A nanobody at the tail end of a hemerythrin domain

The target's chain ends in a phenylalanine, a large greasy ring at the very tip of a loop that follows a long helix. Just before it comes a leucine, and a little further back a lysine supplies positive charge beside nonpolar neighbors. The target is the hemerythrin domain-containing protein from a Nitrospinota bacterium; hemerythrin domains are helical bundles, best known for holding iron. Everything below, structures and rankings alike, was computed, and no binding was measured.

Target sequence: MKRSQELIRFSREHHPALVLARRVKLNAPGGGVFKRLAGEFPAKWKKEIAPHFAEEERSILPRLVAAGATELAERLQRDHAELRRLSTQAMGGDAAALKEFGKLIYDHIRFEERVLFPYYEKLTGLF

Starting nanobody: QVQLQESGGGLVQAGSSLRLACAATGSIPGIVRMGWYRQAPGKQRGMVAIINIFGTAKYADSVKGRFTISRDNAKNTVYLQMNSLKPEDTATYYCHALLVPAGRGAIYESDYWGQGTQVTVSS

A model of the two together, with the target as the first chain:
């Protein structure tokens, strides 16, 4: 399926989050690299990841609801809510929460790229 | 299941206007496209106008500039304003609704049709 301009932007924004997920996966919580990632995380969350979630919720979520795609809408909302909860704990110094954030954001981006975005493109292409 | 109820058809003189309405009822929200198709005797059913949940409309060439489709998503109702009616617009007009359920690993289309309403335009 060919991506709309809106979804191309969202997919591009996924790349830095996937890089974060990989670096969190590859580095032990007690190590210096992981501690540096934890120090950088609040800025990445505030400037990049949280605005990305908010924009998806503003532009994609209402259309999923209007289309009756309740399972997709609920998954989007649940994953964003859990990632927000984990981000708060990670910014409070919880290394295990940052580790879990990395795992969930990877799985969430896969869901968006492989399931959500193809469905959304089907909706917009029904002409 | 979705049921479609058309109204507004009738017999009118050429040059007149009619407004068709189609209300969707039933247990299933999430109609992603609604529209009007028409069929004259001896002809195939053809698209007249369709509108999606984003408000984008498409028209058959034969009705552009004369017909306007609009949608009230809160009521799951679509309207067809038909102006400058011609005898060749005479047909049974059918409402159509399309759903795209987010199914188990697949994207499916389900469609529903109304019973039709007659529009007859006398010369």

Both chains are numbered sequentially as shown, so the nanobody numbers follow no antibody scheme. On the target, the site combined R63, A66, A67 and L72 from one region with V115, P118, Y119, K122 and L123 from the last helix and the closing stretch T124, G125, L126 and F127. In the starting model, the binder's CDR1 residue V32 lay against A67 and L123. From CDR2, F54 reached R63, L123 and T124, while N52, T56 and K58 met F127. From CDR3, V100 met Y119, I107 met Y119 and K122, and E109 formed a salt bridge with K122. This was the first working design.

Variant 1. Two substitutions were made together: I31→M in CDR1 and F54→W in CDR2. I31 had no steady contact with the target, whereas F54 was in contact with R63, L123 and T124. The variant ranked worse, and the working design stayed as it was. The model gave no trustworthy placement for either new side chain. Tryptophan is aromatic like phenylalanine but larger, so it may have fitted poorly in that space; with methionine introduced alongside it, the fault cannot be assigned.

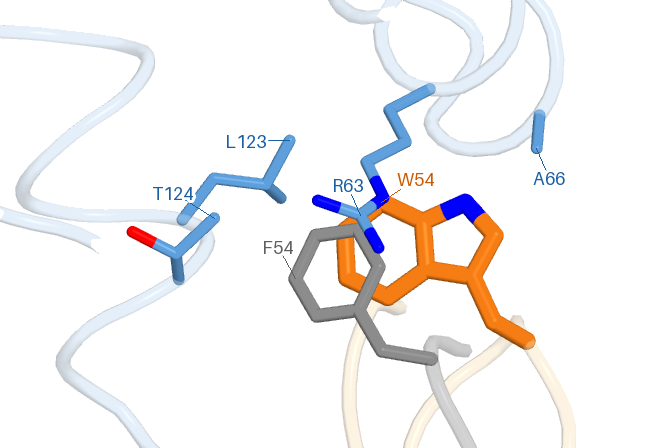
F54→W in close-up, with the old side chain in gray, the new one in orange and target residues R63, A66, L123 and T124 in blue. In every panel, a dashed line is a polar contact in that particular model; the text counts only contacts that most of the models share.

Variant 2. The substitution was T56→R, in CDR2. The binder's threonine rested against F127, the target's terminal ring. In the ranking this variant came out level with the working design, which was kept. The arginine was modelled against F127 as well. Its long side chain probably preserved the old contact without adding a useful new one.

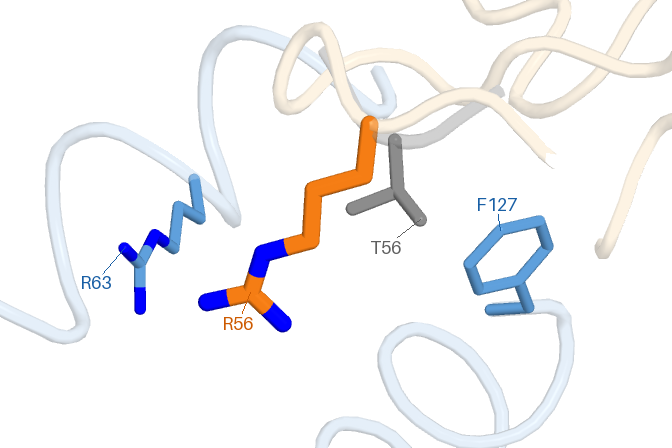
T56→R in close-up, with target residues R63 and F127.

Variant 3. Here N52→R and F54→S were combined, both in CDR2. N52 had touched the target's F127, and F54 had covered R63, L123 and T124. The variant ranked far lower, so the working design was retained. Neither replacement was placed with confidence. Serine is small and polar, and it could hardly fill the space of a phenylalanine ring, a likely part of the loss; the share owed to N52→R remains unknown.

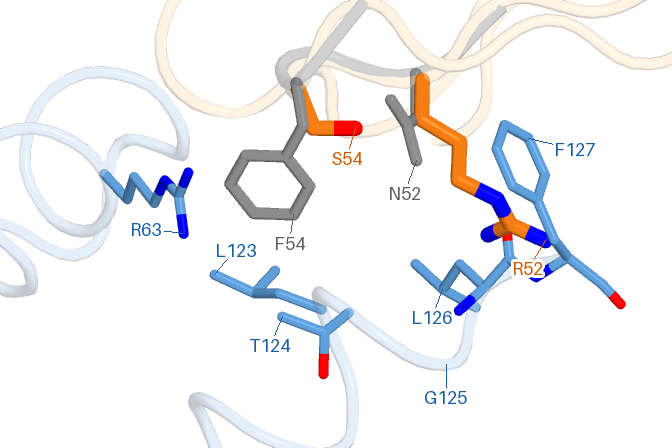
F54→S and N52→R, with the variant laid onto the earlier design's pose, near target residues R63, L123, T124, G125, L126 and F127.

Variant 4. E109→L changed a single CDR3 residue. The glutamate had paired its negative charge with the positive charge of the target's K122. With leucine there, the modelled interaction became much weaker, and the working design was left unchanged. The new side chain had no dependable position. Since this was the only substitution, the drop belongs to it, and the simplest inference is that an uncharged leucine could not replace the salt bridge.

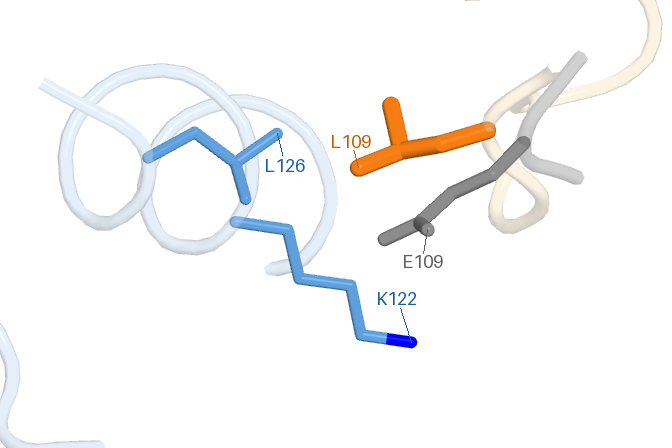
E109→L in close-up, with target residues K122 and L126.

Variant 5. G30→W in CDR1 was paired with F54→Q in CDR2. G30 made only slight contact with the target's A66, A67 and G68; F54 held its place against R63, L123 and T124. The result ranked far worse than the working design, which was carried on. The model could not settle either side chain. Glutamine is polar and lacks an aromatic ring, so it probably suited the nonpolar part of F54's surroundings badly, though the bulky tryptophan at position 30 may have done harm too.

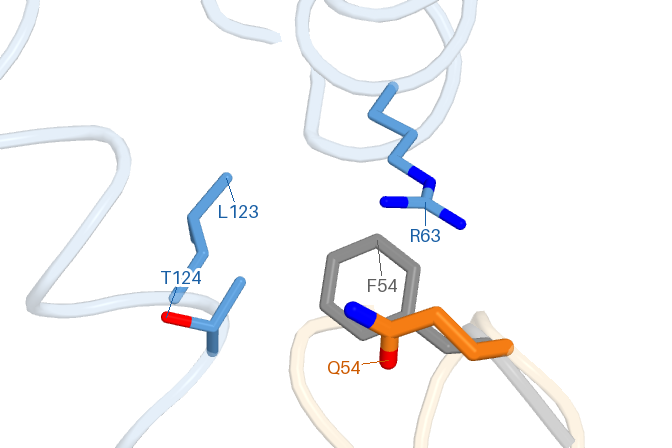
F54→Q, with the variant laid onto the earlier design's pose, near target residues R63, L123 and T124.

Variant 6. Two prolines were replaced: P29→S in CDR1 and P101→I in CDR3. P29 had no steady contact with the target, and P101 only grazed Y119. This variant ranked far higher and became the new working design. Neither new side chain made a steady contact of its own. Elsewhere in CDR3, I107 gained contact with the target's V115, while A102 lost A69 and Y119. These contacts do not explain so large a gain. Proline restricts the backbone, so removing it may have let the loops settle differently, but the two substitutions were never separated.

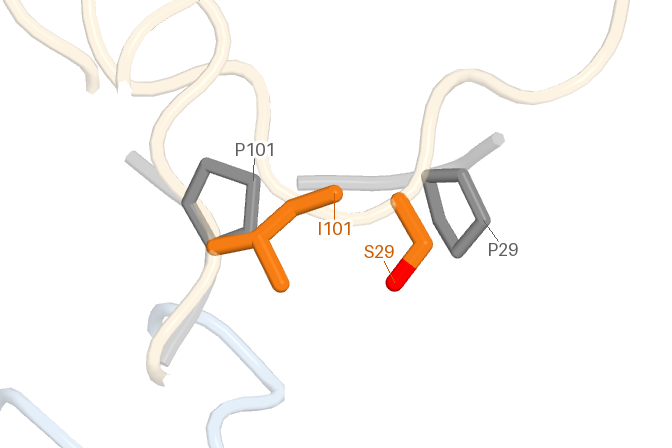
P101→I and P29→S, with the old binder laid onto the new pose; no target residue is close enough to be drawn.

Variant 7. V32→D placed a negative charge in CDR1. In the new working design, V32 lay against the target's Y119, K122 and L123. The variant ranked far lower and was not carried forward. No reliable position emerged for the aspartate. Although K122 is positively charged, a charged side chain is costly to bury beside a leucine such as L123, and that cost probably outweighed any attraction.

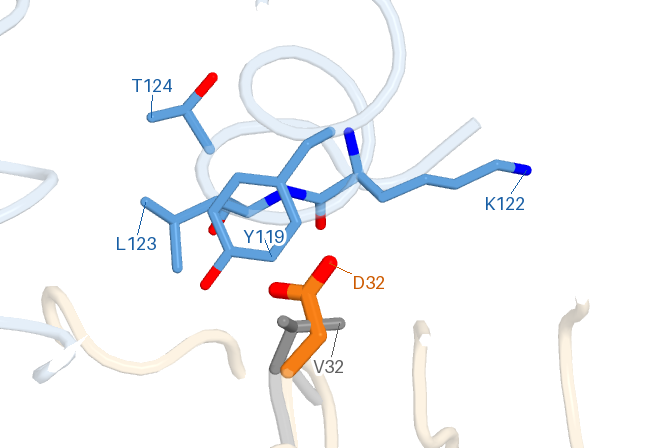
V32→D, with the variant laid onto the earlier design's pose, near target residues Y119, K122, L123 and T124.

Variant 8. K58→R exchanged one positively charged CDR2 side chain for another. The lysine had only light contact with the target's L126 and F127. The ranking hardly moved, and the working design was kept. The arginine made fuller contact with both residues, yet this brought no predicted benefit. The likely reading is that the swap was conservative, with the charge retained and the neighbors unchanged.

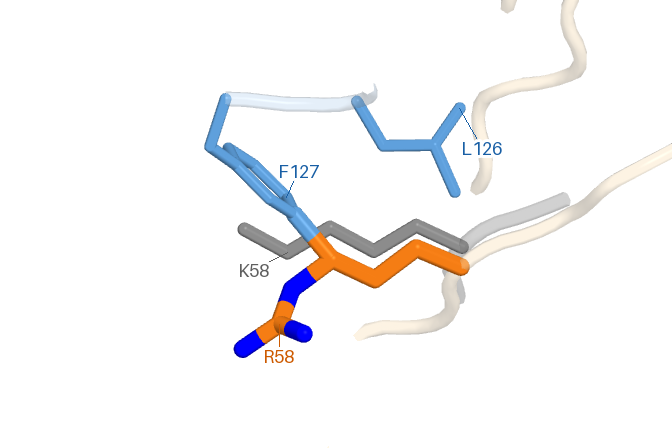
K58→R in close-up, with target residues L126 and F127.

Variant 9. L98→F and V100→Y, both in CDR3, replaced aliphatic side chains with aromatic ones. L98 made slight contact with the target's K122, and V100 touched Y119 and K122. The modelled interaction weakened greatly, so the working design did not change. Neither aromatic side chain was confidently placed. Both are larger than the residues they replaced, and crowding is a reasonable suspicion, but the pair cannot show which one mattered more.

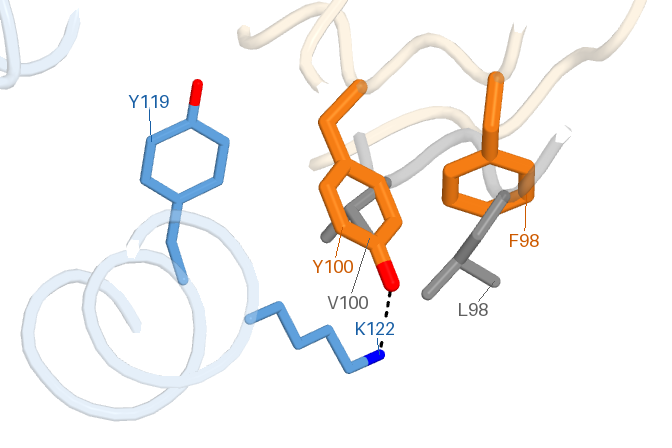
V100→Y and L98→F in close-up, with target residues Y119 and K122.

Variant 10. F54→W returned, this time with T56→M, also in CDR2. F54 still met R63, L123 and T124 on the target, while T56 had just a light touch on L126. The variant ranked far worse, leaving the working design in place. Both new side chains lacked a dependable position. As before, tryptophan's extra size may not have been accommodated, but methionine at position 56 could have contributed.

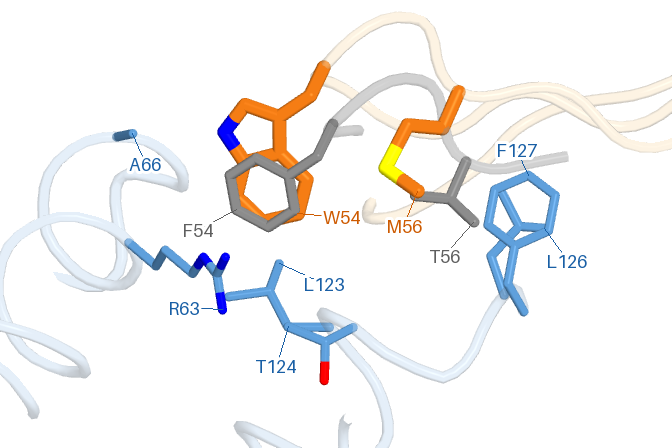
F54→W and T56→M in close-up, with target residues R63, A66, L123, T124, L126 and F127.

Variant 11. A102→P introduced a proline in CDR3. The alanine's one steady contact was with the target's L72. The variant ranked better and became the working design. Proline kept the contact with L72 and added one with Y119. Its larger nonpolar surface plausibly accounts for the gain, which can be credited to this substitution because it was made alone.

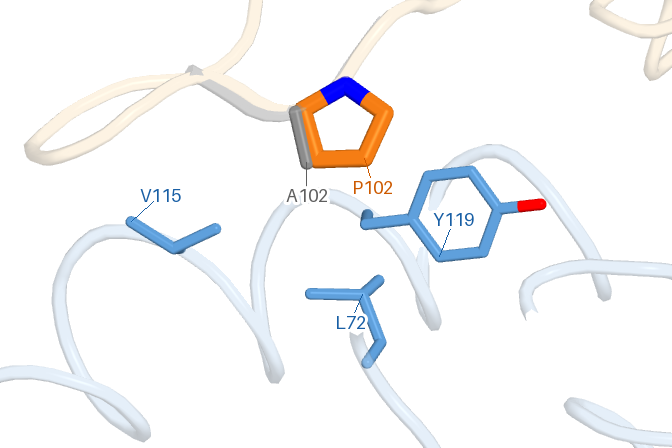
A102→P in close-up, with target residues L72, V115 and Y119.

Variant 12. K58→R was tried again, now in the design carrying P102. The lysine rested against the target's F127. Once more the ranking was about the same, and the working design stood. Arginine reached L126 as well as F127, and the binder's N52 also gained contact with L126. Those extra contacts did not raise the predicted strength; as before, one positive side chain seems to have done the work of the other.

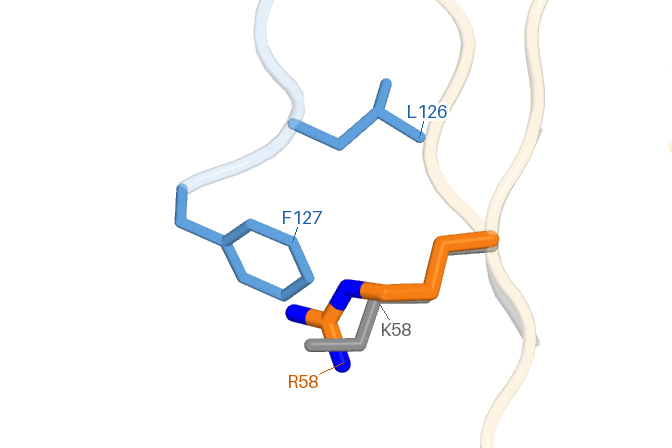
K58→R in close-up, with target residues L126 and F127.

Variant 13. F54→T was made by itself in CDR2. The phenylalanine was again seated against the target's R63, L123 and T124. Without it the design ranked far lower, and the working design was kept. The threonine made no steady contact with the target. V32 gained Y119 and N52 gained L126, but neither made up the deficit. Threonine is much smaller and has no ring, so the lost nonpolar surface is the likely cause.

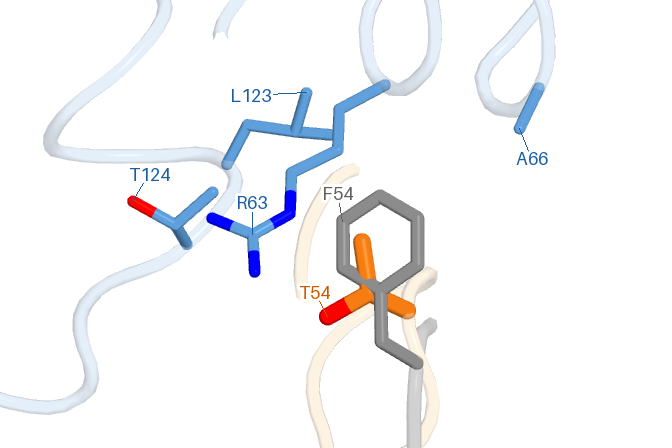
F54→T in close-up, with target residues R63, A66, L123 and T124.

Variant 14. R33→K in CDR1 was combined with I107→Q in CDR3. R33 lay along the target's L126, and I107 was in contact with V115, P118 and Y119. The variant ranked lower, and the working design was retained. The lysine side chain now hydrogen-bonded to the backbone of G125, and the glutamine side chain to the backbone of P118 and Y119. Glutamine kept its contact with P118 but gave up the nonpolar contacts with V115 and Y119. The new hydrogen bonds apparently did not repay the lost nonpolar contact, though the two substitutions cannot be judged apart.

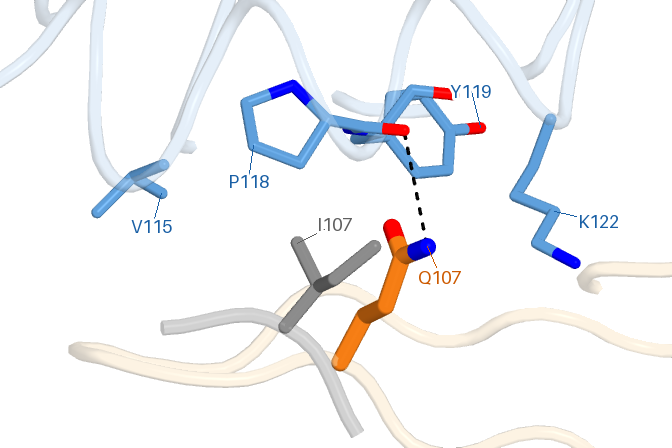
I107→Q in close-up, with target residues V115, P118, Y119 and K122.

Variant 15. R104→T shortened a CDR3 side chain and removed its charge. The arginine had only brushed the target's V115. The ranking was essentially unchanged, so the working design was not replaced. Threonine had no steady contact, which suggests that little was lost because little had been there.

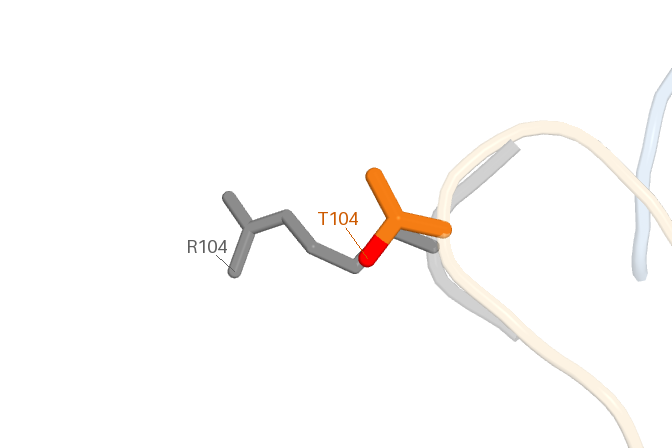
R104→T in close-up; no target residue is close enough to be drawn.

The best design overall was therefore the one reached at variant 11, which differs from the starting nanobody by P29→S, P101→I and A102→P. It ranked far higher than the start, with a confidently predicted interface.

Best design: QVQLQESGGGLVQAGSSLRLACAATGSISGIVRMGWYRQAPGKQRGMVAIINIFGTAKYADSVKGRFTISRDNAKNTVYLQMNSLKPEDTATYYCHALLVIPGRGAIYESDYWGQGTQVTVSS

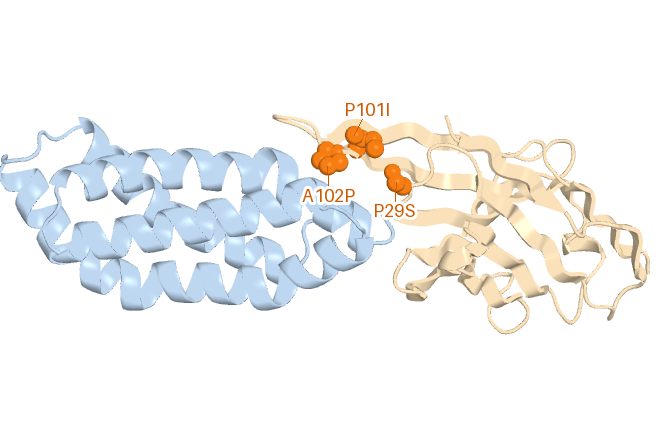
The whole final complex, with the target in pale blue, the binder in pale orange and the side chains that differ from the start as orange spheres.

What this target wants from a binder, as far as the predictions show, is a nonpolar surface with one well-placed negative charge. Position 54 favors phenylalanine against R63, L123 and T124: threonine alone was far worse, while serine, glutamine and tryptophan also failed, though always in company. Position 109 favors glutamate facing K122, and the uncharged leucine is best avoided. Position 32 favors a small nonpolar side chain such as valine near K122 and L123, not aspartate.

In CDR3, proline at 102 is favored against L72 and Y119. Isoleucine at 107 suits V115, P118 and Y119, with a milder warning against glutamine, which was tested only alongside R33→K. Enlarging 98 and 100 together is discouraged, without showing which one matters. Serine at 29 and isoleucine at 101 are favored as a pair, for reasons the contacts leave open. Position 58 accepted lysine or arginine near the chain's end, 56 tolerated arginine, and 104 tolerated threonine, so the predictions give little reason to expect gains from those swaps.